Side-chain swaps in a minibinder for a Shewanella HigB family toxin

The target was a HigB family toxin from a type II toxin-antitoxin system of Shewanella. The site was a largely helical surface with hydrophobic and acidic side chains, approached by the first and third helices of a 90-residue minibinder. Every structure and binding effect described here was predicted by computation, and none was measured.

Target sequence: MRLLGQIKLKATQECGSDIGLWIAIWIGELSFANWKETNDVLEAYPRVEQKGANVFVFPVSDSSHRIKILLSFEKGTALIQEVYKNE

Starting binder sequence: KRERKRRRRRRRRIRTLREILRRLRRLIRRIIRQARNMSRRAREAFEEFLRAVDRMIEEVDNNDDVGEGVISGLRPIIYGILKILAQLQQ

A model of the two together, with the target as the first chain:
């Protein structure tokens, strides 16, 4: 998947060494992934929450941080829409 | 009582590092098997990364106190992988 909007991850990557490492691996995993449909996403990330047809929310490790993305399976792109803390 | 809380926080951190290490190992293995345009030099770099990750997993498994050394060693590996992946996608 071509990952867009990575600048939005910067602040959260700086919150701690563990969170930063988790996000860096997540970037690599998404960048190398070749997802064709929703089930591919759910198999790779069982804890992911689907919020719409192509909108997914990833829990960051065991933290309260969340990454919301919009996927286009047709274009092979993942757009980071929001990085937030679920308190 | 305070000792028990510190021990629980330490275990949680170690479990998080183990998860990171296992995911990284899986990612490197997938790259080695599935990348279509990988040079022999890039493959050798990923194989070296994989060996380093395997050693780190053993260190985490055998120690209750995983220090900054493991975290410091992980950063260059992960960012090295991301750099090579970006080059492969050009």
């Amino acid at each position: 998947m071509r990952l867009l909007g990575q600048i939005k991850l910067k602040a959260t990557q700086e919150c701690g060494s563990d969170i930063g490492l988790w996000i860096a691996i997540w970037i690599g995993e998404l960048s190398f992934a070749n997802w064709k449909e929703t089930n591919d996403v759910l198999e790779a990330y069982p804890r992911v929450e689907q919020k719409g047809a192509n909108v997914f929310v990833f829990p960051v490790s065991d933290s309260s941080h969340r990454i919301k993305i919009l996927l286009s399976f047709e274009k092979g792109t993942a757009l980071i829409q929001e990085v937030y803390k679920n308190e | 009582k305070r000792e028990r809380k510190r021990r629980r926080r330490r275990r949680r951190r170690i479990r998080t590092l183990r998860e990171i290490l296992r995911r990284l190992r899986r990612l490197i293995r997938r790259i080695i098997r599935q990348a279509r345009n990988m040079s022999r030099r890039a493959r050798e770099a990923f194989e070296e990364f994989l060996r380093a990750v395997d050693r780190m997993i053993e260190e985490v498994d055998n120690n209750d106190d995983v220090g900054e050394g493991v975290i410091s060693g992980l950063r260059p590996i992960i960012y090295g992988i991301l750099k090579i992946l970006a080059q492969l996608q050009q």

All swaps were made in the binder, and each round was compared with the baseline, the best design up to that point.

After p.Ile78Trp and p.Leu85His, both in helix 3, predicted affinity was far lower. Ile78 had rested on target Leu21 and Ala24, whereas tryptophan lay against target Ala24, Ile25 and Gly28. Histidine kept Leu85's contact with target Phe32 but lost target Gly28, and helix 1 contacts also shifted. The rings may have fitted this surface poorly, although neither could be blamed alone. Both swaps were discarded.

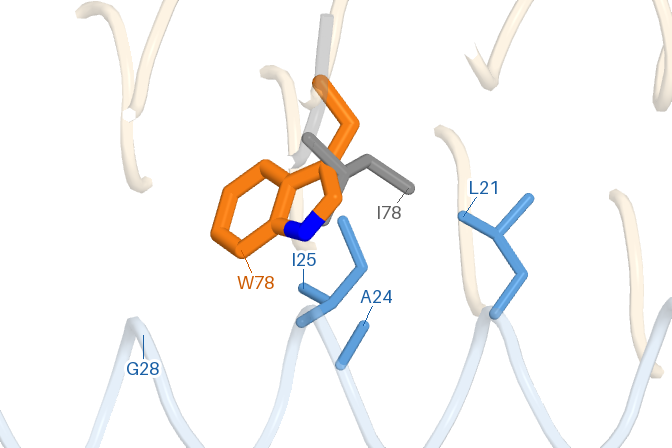
The p.Ile78Trp swap beside target Leu21, Ala24, Ile25 and Gly28, with the old side chain gray, the new one orange and target residues blue. Dashes in these pictures mark polar contacts in a single prediction; the discussion ignores those that don't recur across predictions.

For p.Leu74Gln, in helix 3, the computed call was that binding was down. Leucine had packed against target Leu21, but glutamine found no lasting partner, and binder Arg23 left target Trp22 and Ile25. Despite new polar contacts elsewhere, an amide was probably a poor substitute beside a hydrophobic side chain. Leu74 was retained.

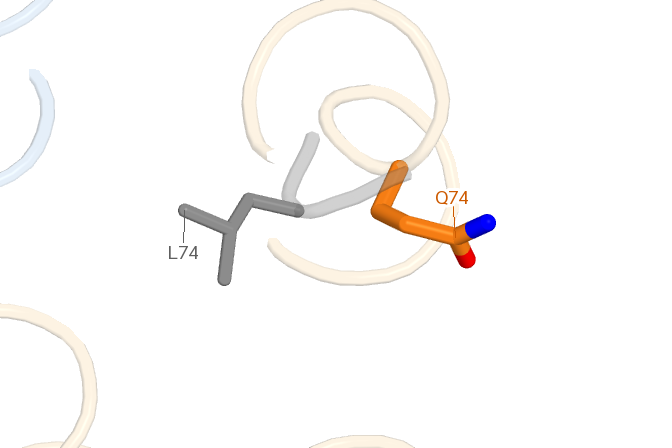
The p.Leu74Gln swap, with the old binder laid onto the new pose and no target residue near enough to draw.

In simulations, the variant with p.Leu17Met and p.Ile20Leu in helix 1 was predicted to bind more favorably than the baseline. Ile20 had packed only on target Leu21, while leucine also reached target Trp22 and Ile25. Met17 merely grazed target Asp18 and Leu21. Broader hydrophobic coverage may have outweighed losses that included the salt bridge from binder Arg13 to target Asp18, but the swaps were not tested separately. Both entered the baseline.

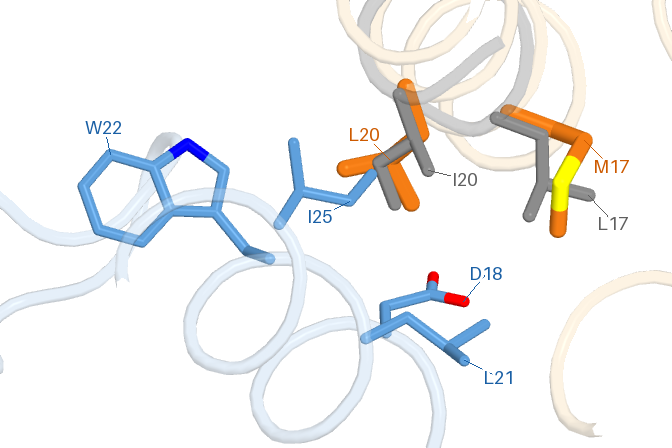
The p.Ile20Leu and p.Leu17Met swaps beside target Asp18, Leu21, Trp22 and Ile25.

After p.Arg23His in helix 1 and p.Gln89Leu in helix 3, modelled affinity fell sharply. Arg23 had both packed on target Trp22 and Ile25 and formed a salt bridge with target Glu29. The shorter histidine instead hydrogen-bonded to that glutamate and touched target Tyr45. Leu89 met target Phe32 but could not replace glutamine's hydrogen bond to the backbone of target Ser31. Either loss could have mattered, and the pair was dropped.

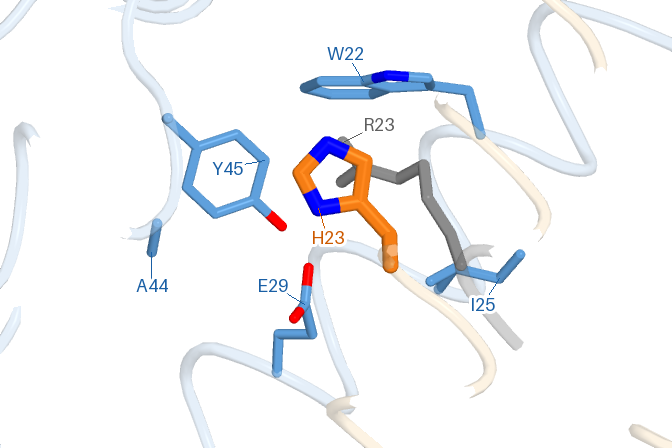
The p.Arg23His swap beside target Trp22, Ile25, Glu29, Ala44 and Tyr45.

The prediction for p.Arg30Tyr with p.Ile31Phe, in helix 1, was that binding was far down. Both positions touched target Phe32 before and after, but binder Gln34 and Ala35 lost that residue, and binder Leu24 lost target Ile25. The adjacent aromatic rings perhaps displaced their neighbors. Neither was kept.

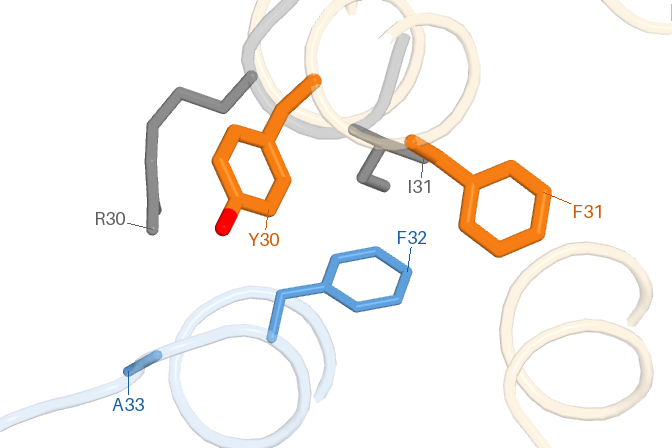
The p.Arg30Tyr and p.Ile31Phe swaps beside target Phe32 and Ala33.

In the modelled complex, the p.Ile31Val variant was expected to bind about as favorably as the baseline. Valine, branched like isoleucine but one carbon smaller, still packed on target Phe32, which suggested that the extra carbon contributed little. Binder Arg75 lost target Leu21 without evident cost. The baseline kept Ile31.

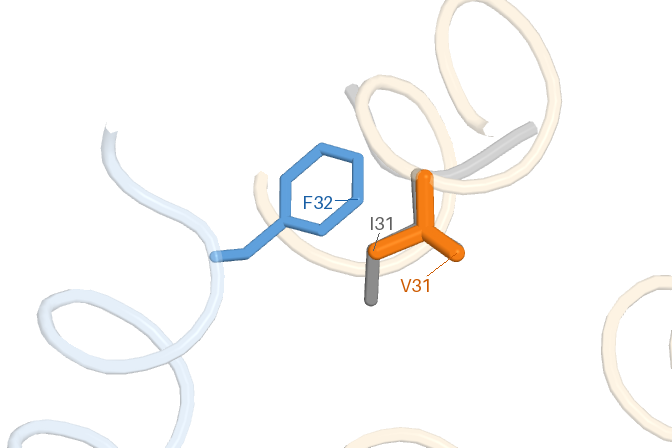
The p.Ile31Val swap beside target Phe32.

After p.Gln34Leu, in helix 1, expected affinity was lower. Leucine touched target Phe32 just as glutamine had, so greater hydrophobicity beside that ring brought no apparent benefit. Farther away, binder Thr16 left target Asp18 and binder Leu20 left target Leu21, but the contacts offered no clear explanation. Gln34 stayed.

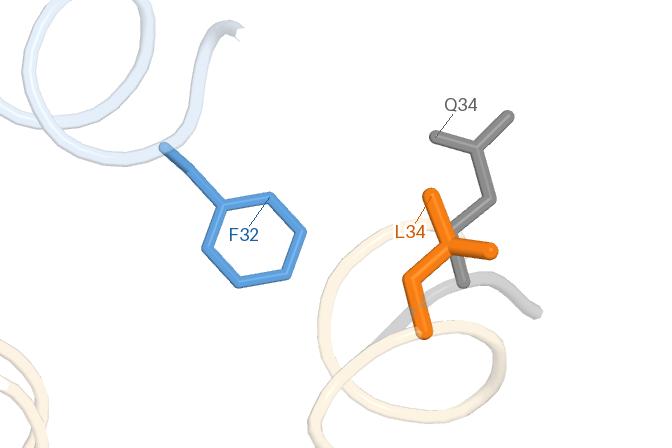
The p.Gln34Leu swap beside target Phe32.

For p.Leu27Glu in helix 1 with p.Ile78Ala in helix 3, predicted binding was steeply down, and the variant could not be placed reliably on the target. Leu27 had lain against target Gly28 and Glu29, and Ile78 against target Leu21, Ala24 and Ile25. Glutamate might have been repelled by target Glu29, while alanine would have removed much of the hydrophobic packing. These explanations remained conjectural, and both swaps were rejected.

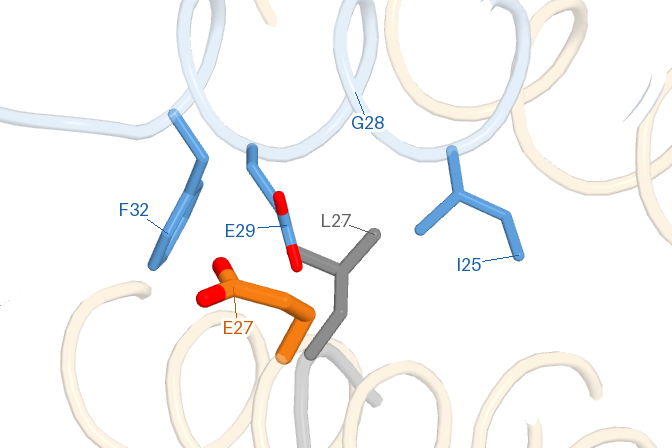
The p.Leu27Glu swap, with the variant laid onto the earlier pose, beside target Ile25, Gly28, Glu29 and Phe32.

Simulations predicted that the p.Thr16Ile variant would bind more favorably than the baseline. Threonine, in helix 1, had packed on target Asp18, whereas isoleucine only brushed target Asp18, Ser61 and Asp62. Binder Leu20 lost target Leu21, but binder Arg12 gained a salt bridge to target Asp62. The benefit may therefore have been indirect, through the placement of that arginine or isoleucine's greater tolerance of a helix. The swap was carried forward.

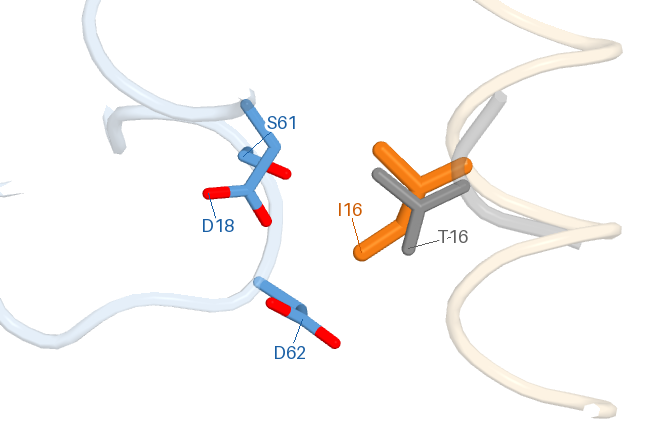
The p.Thr16Ile swap beside target Asp18, Ser61 and Asp62.

After p.Leu85Phe, in helix 3, computed affinity was much lower. Leucine had fitted against target Gly28 and Phe32, but phenylalanine held no stable contact. Binder Ala35 also lost target Phe32, and binder Gln89 lost its hydrogen bond to target Ser31. Glycine lets a neighboring helix approach closely, and a rigid ring probably did not fit there, consistent with the earlier histidine variant. Leu85 remained.

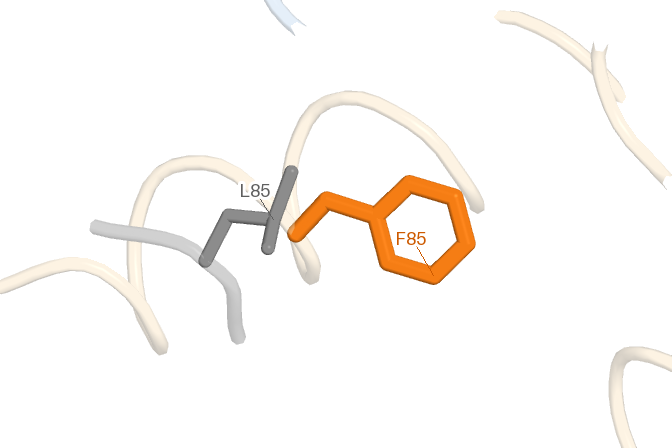
The p.Leu85Phe swap, with the old binder laid onto the new pose and no target residue within drawing range.

When p.Ile31Val was tried on the updated baseline, the computed call was that binding was flat. Valine again preserved the contact with target Phe32, supporting the inference that either branched side chain sufficed. The baseline was unchanged.

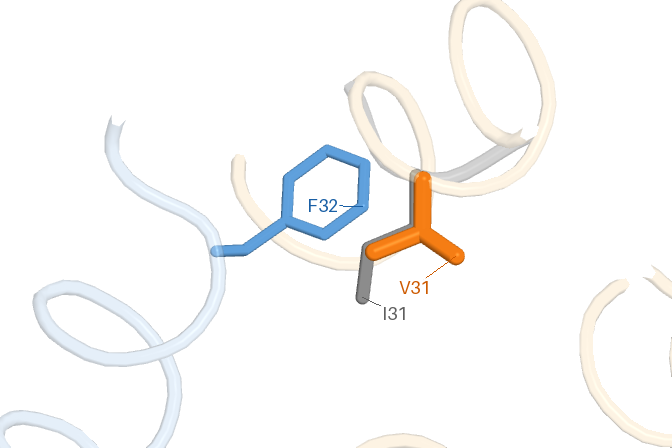
The p.Ile31Val swap on the updated baseline, beside target Phe32.

In simulations, the p.Arg12Trp variant was predicted to bind less favorably than the baseline. Arginine, in helix 1, had formed salt bridges with target Asp18 and Asp62. Tryptophan offered only a hydrogen bond to the latter, on which binder Ile16 now also packed. A neutral ring apparently could not replace a positive charge near these carboxylates, and Arg12 was kept.

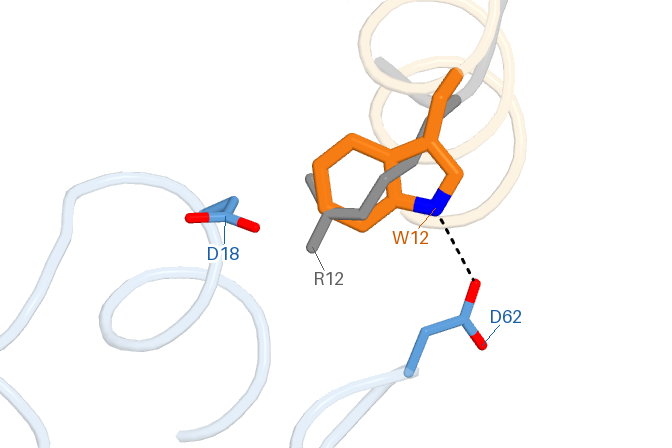
The p.Arg12Trp swap beside target Asp18 and Asp62.

After p.Gly67Ser in a loop and p.Ile71Leu in helix 3, predicted affinity was essentially the same. Neither position engaged the target steadily before or after, which probably explained the tolerance. Binder Leu74 regained an earlier contact with target Leu21, to no evident advantage. The swaps were not adopted.

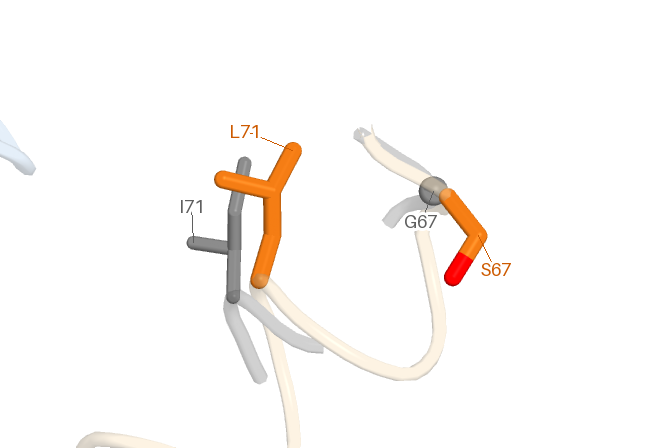
The p.Gly67Ser and p.Ile71Leu swaps, with no target residue close enough to show.

For p.Tyr79Phe with p.Leu82Trp, in helix 3, modelled binding was far down. Phenylalanine lost tyrosine's faint contacts with target Gln13 and Ala24. Tryptophan kept leucine's packing on target Ala24 and Ile27 and added a hydrogen bond to that alanine's backbone, yet target Leu21 lost binder Ile78 while gaining binder Leu74. The bulky indole may have shifted the helix, though the missing tyrosine hydroxyl could also have contributed. Both were discarded.

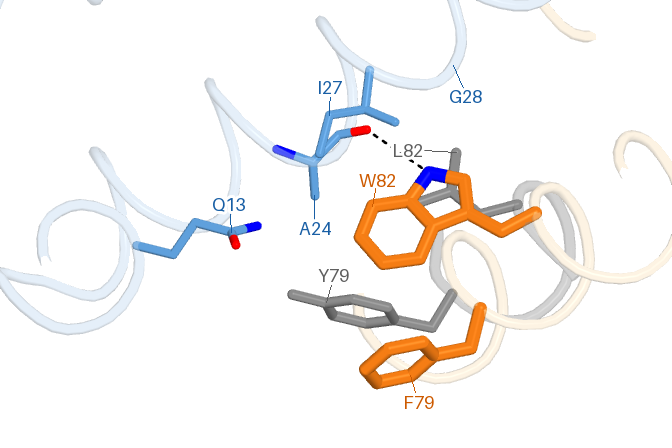
The p.Leu82Trp and p.Tyr79Phe swaps beside target Gln13, Ala24, Ile27 and Gly28.

The simulated p.Ala45Gln variant was expected to bind about as favorably as the baseline. This helix 2 position made no persistent target contact with either side chain, so the added amide presumably had nothing to engage. Ala45 stayed.

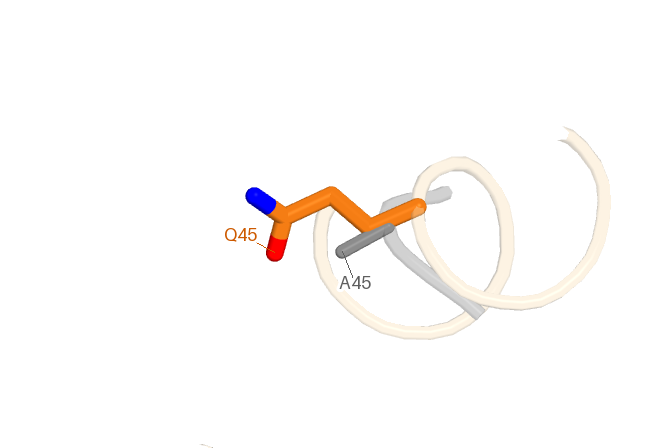
The p.Ala45Gln swap, with no target residue near enough to draw.

After p.Arg12Trp in helix 1 together with p.Ala35Lys in the following loop, expected affinity was lower. Tryptophan packed on and hydrogen-bonded to target Asp62 but again forfeited arginine's salt bridges. Lysine touched target Phe32, as alanine had. The result resembled that of p.Arg12Trp alone, suggesting that the lost charge was responsible and that lysine did not compensate. Neither swap was retained.

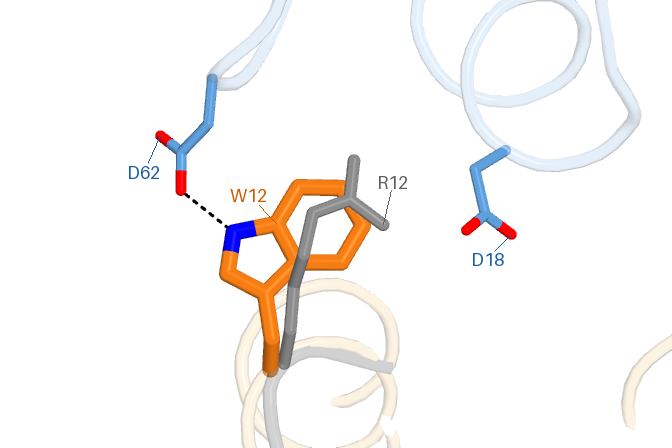
The p.Arg12Trp swap in the paired variant, beside target Asp18 and Asp62.

The best design thus carried p.Thr16Ile, p.Leu17Met and p.Ile20Leu, all in helix 1. It was predicted to bind far more favorably than the starting design, with a confidently modelled interface.

Final binder sequence: KRERKRRRRRRRRIRIMRELLRRLRRLIRRIIRQARNMSRRAREAFEEFLRAVDRMIEEVDNNDDVGEGVISGLRPIIYGILKILAQLQQ

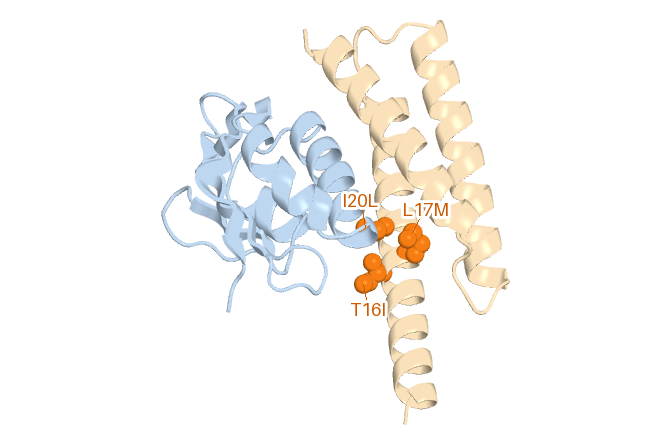
The whole final complex, with the target pale blue, the binder pale orange and side chains differing from the start as orange spheres.

Taken together, the predictions favored medium-sized aliphatic side chains along the target helix. Binder Leu20 and Leu24 covered target Ile25, binder Leu27 and Leu85 lay over target Gly28, and binder Ile78 and Leu82 spanned target Leu21, Ala24 and Ile27. Leucine was preferred to glutamine at binder position 74. Against target Phe32, binder position 31 accepted isoleucine or valine, while position 34 favored glutamine over leucine.

Around this core, the predictions favored arginine at binder position 12 for target Asp18 and Asp62, and isoleucine over threonine at position 16. They also supported keeping binder Arg23 for target Glu29 and binder Gln89 for the backbone of target Ser31, although these were only changed together. The changes to avoid were added aromatic bulk, shown most directly at binder position 85, loss of positive charge near the target's acidic residues and, more tentatively, an acid facing target Glu29 or a shortened side chain at binder position 78.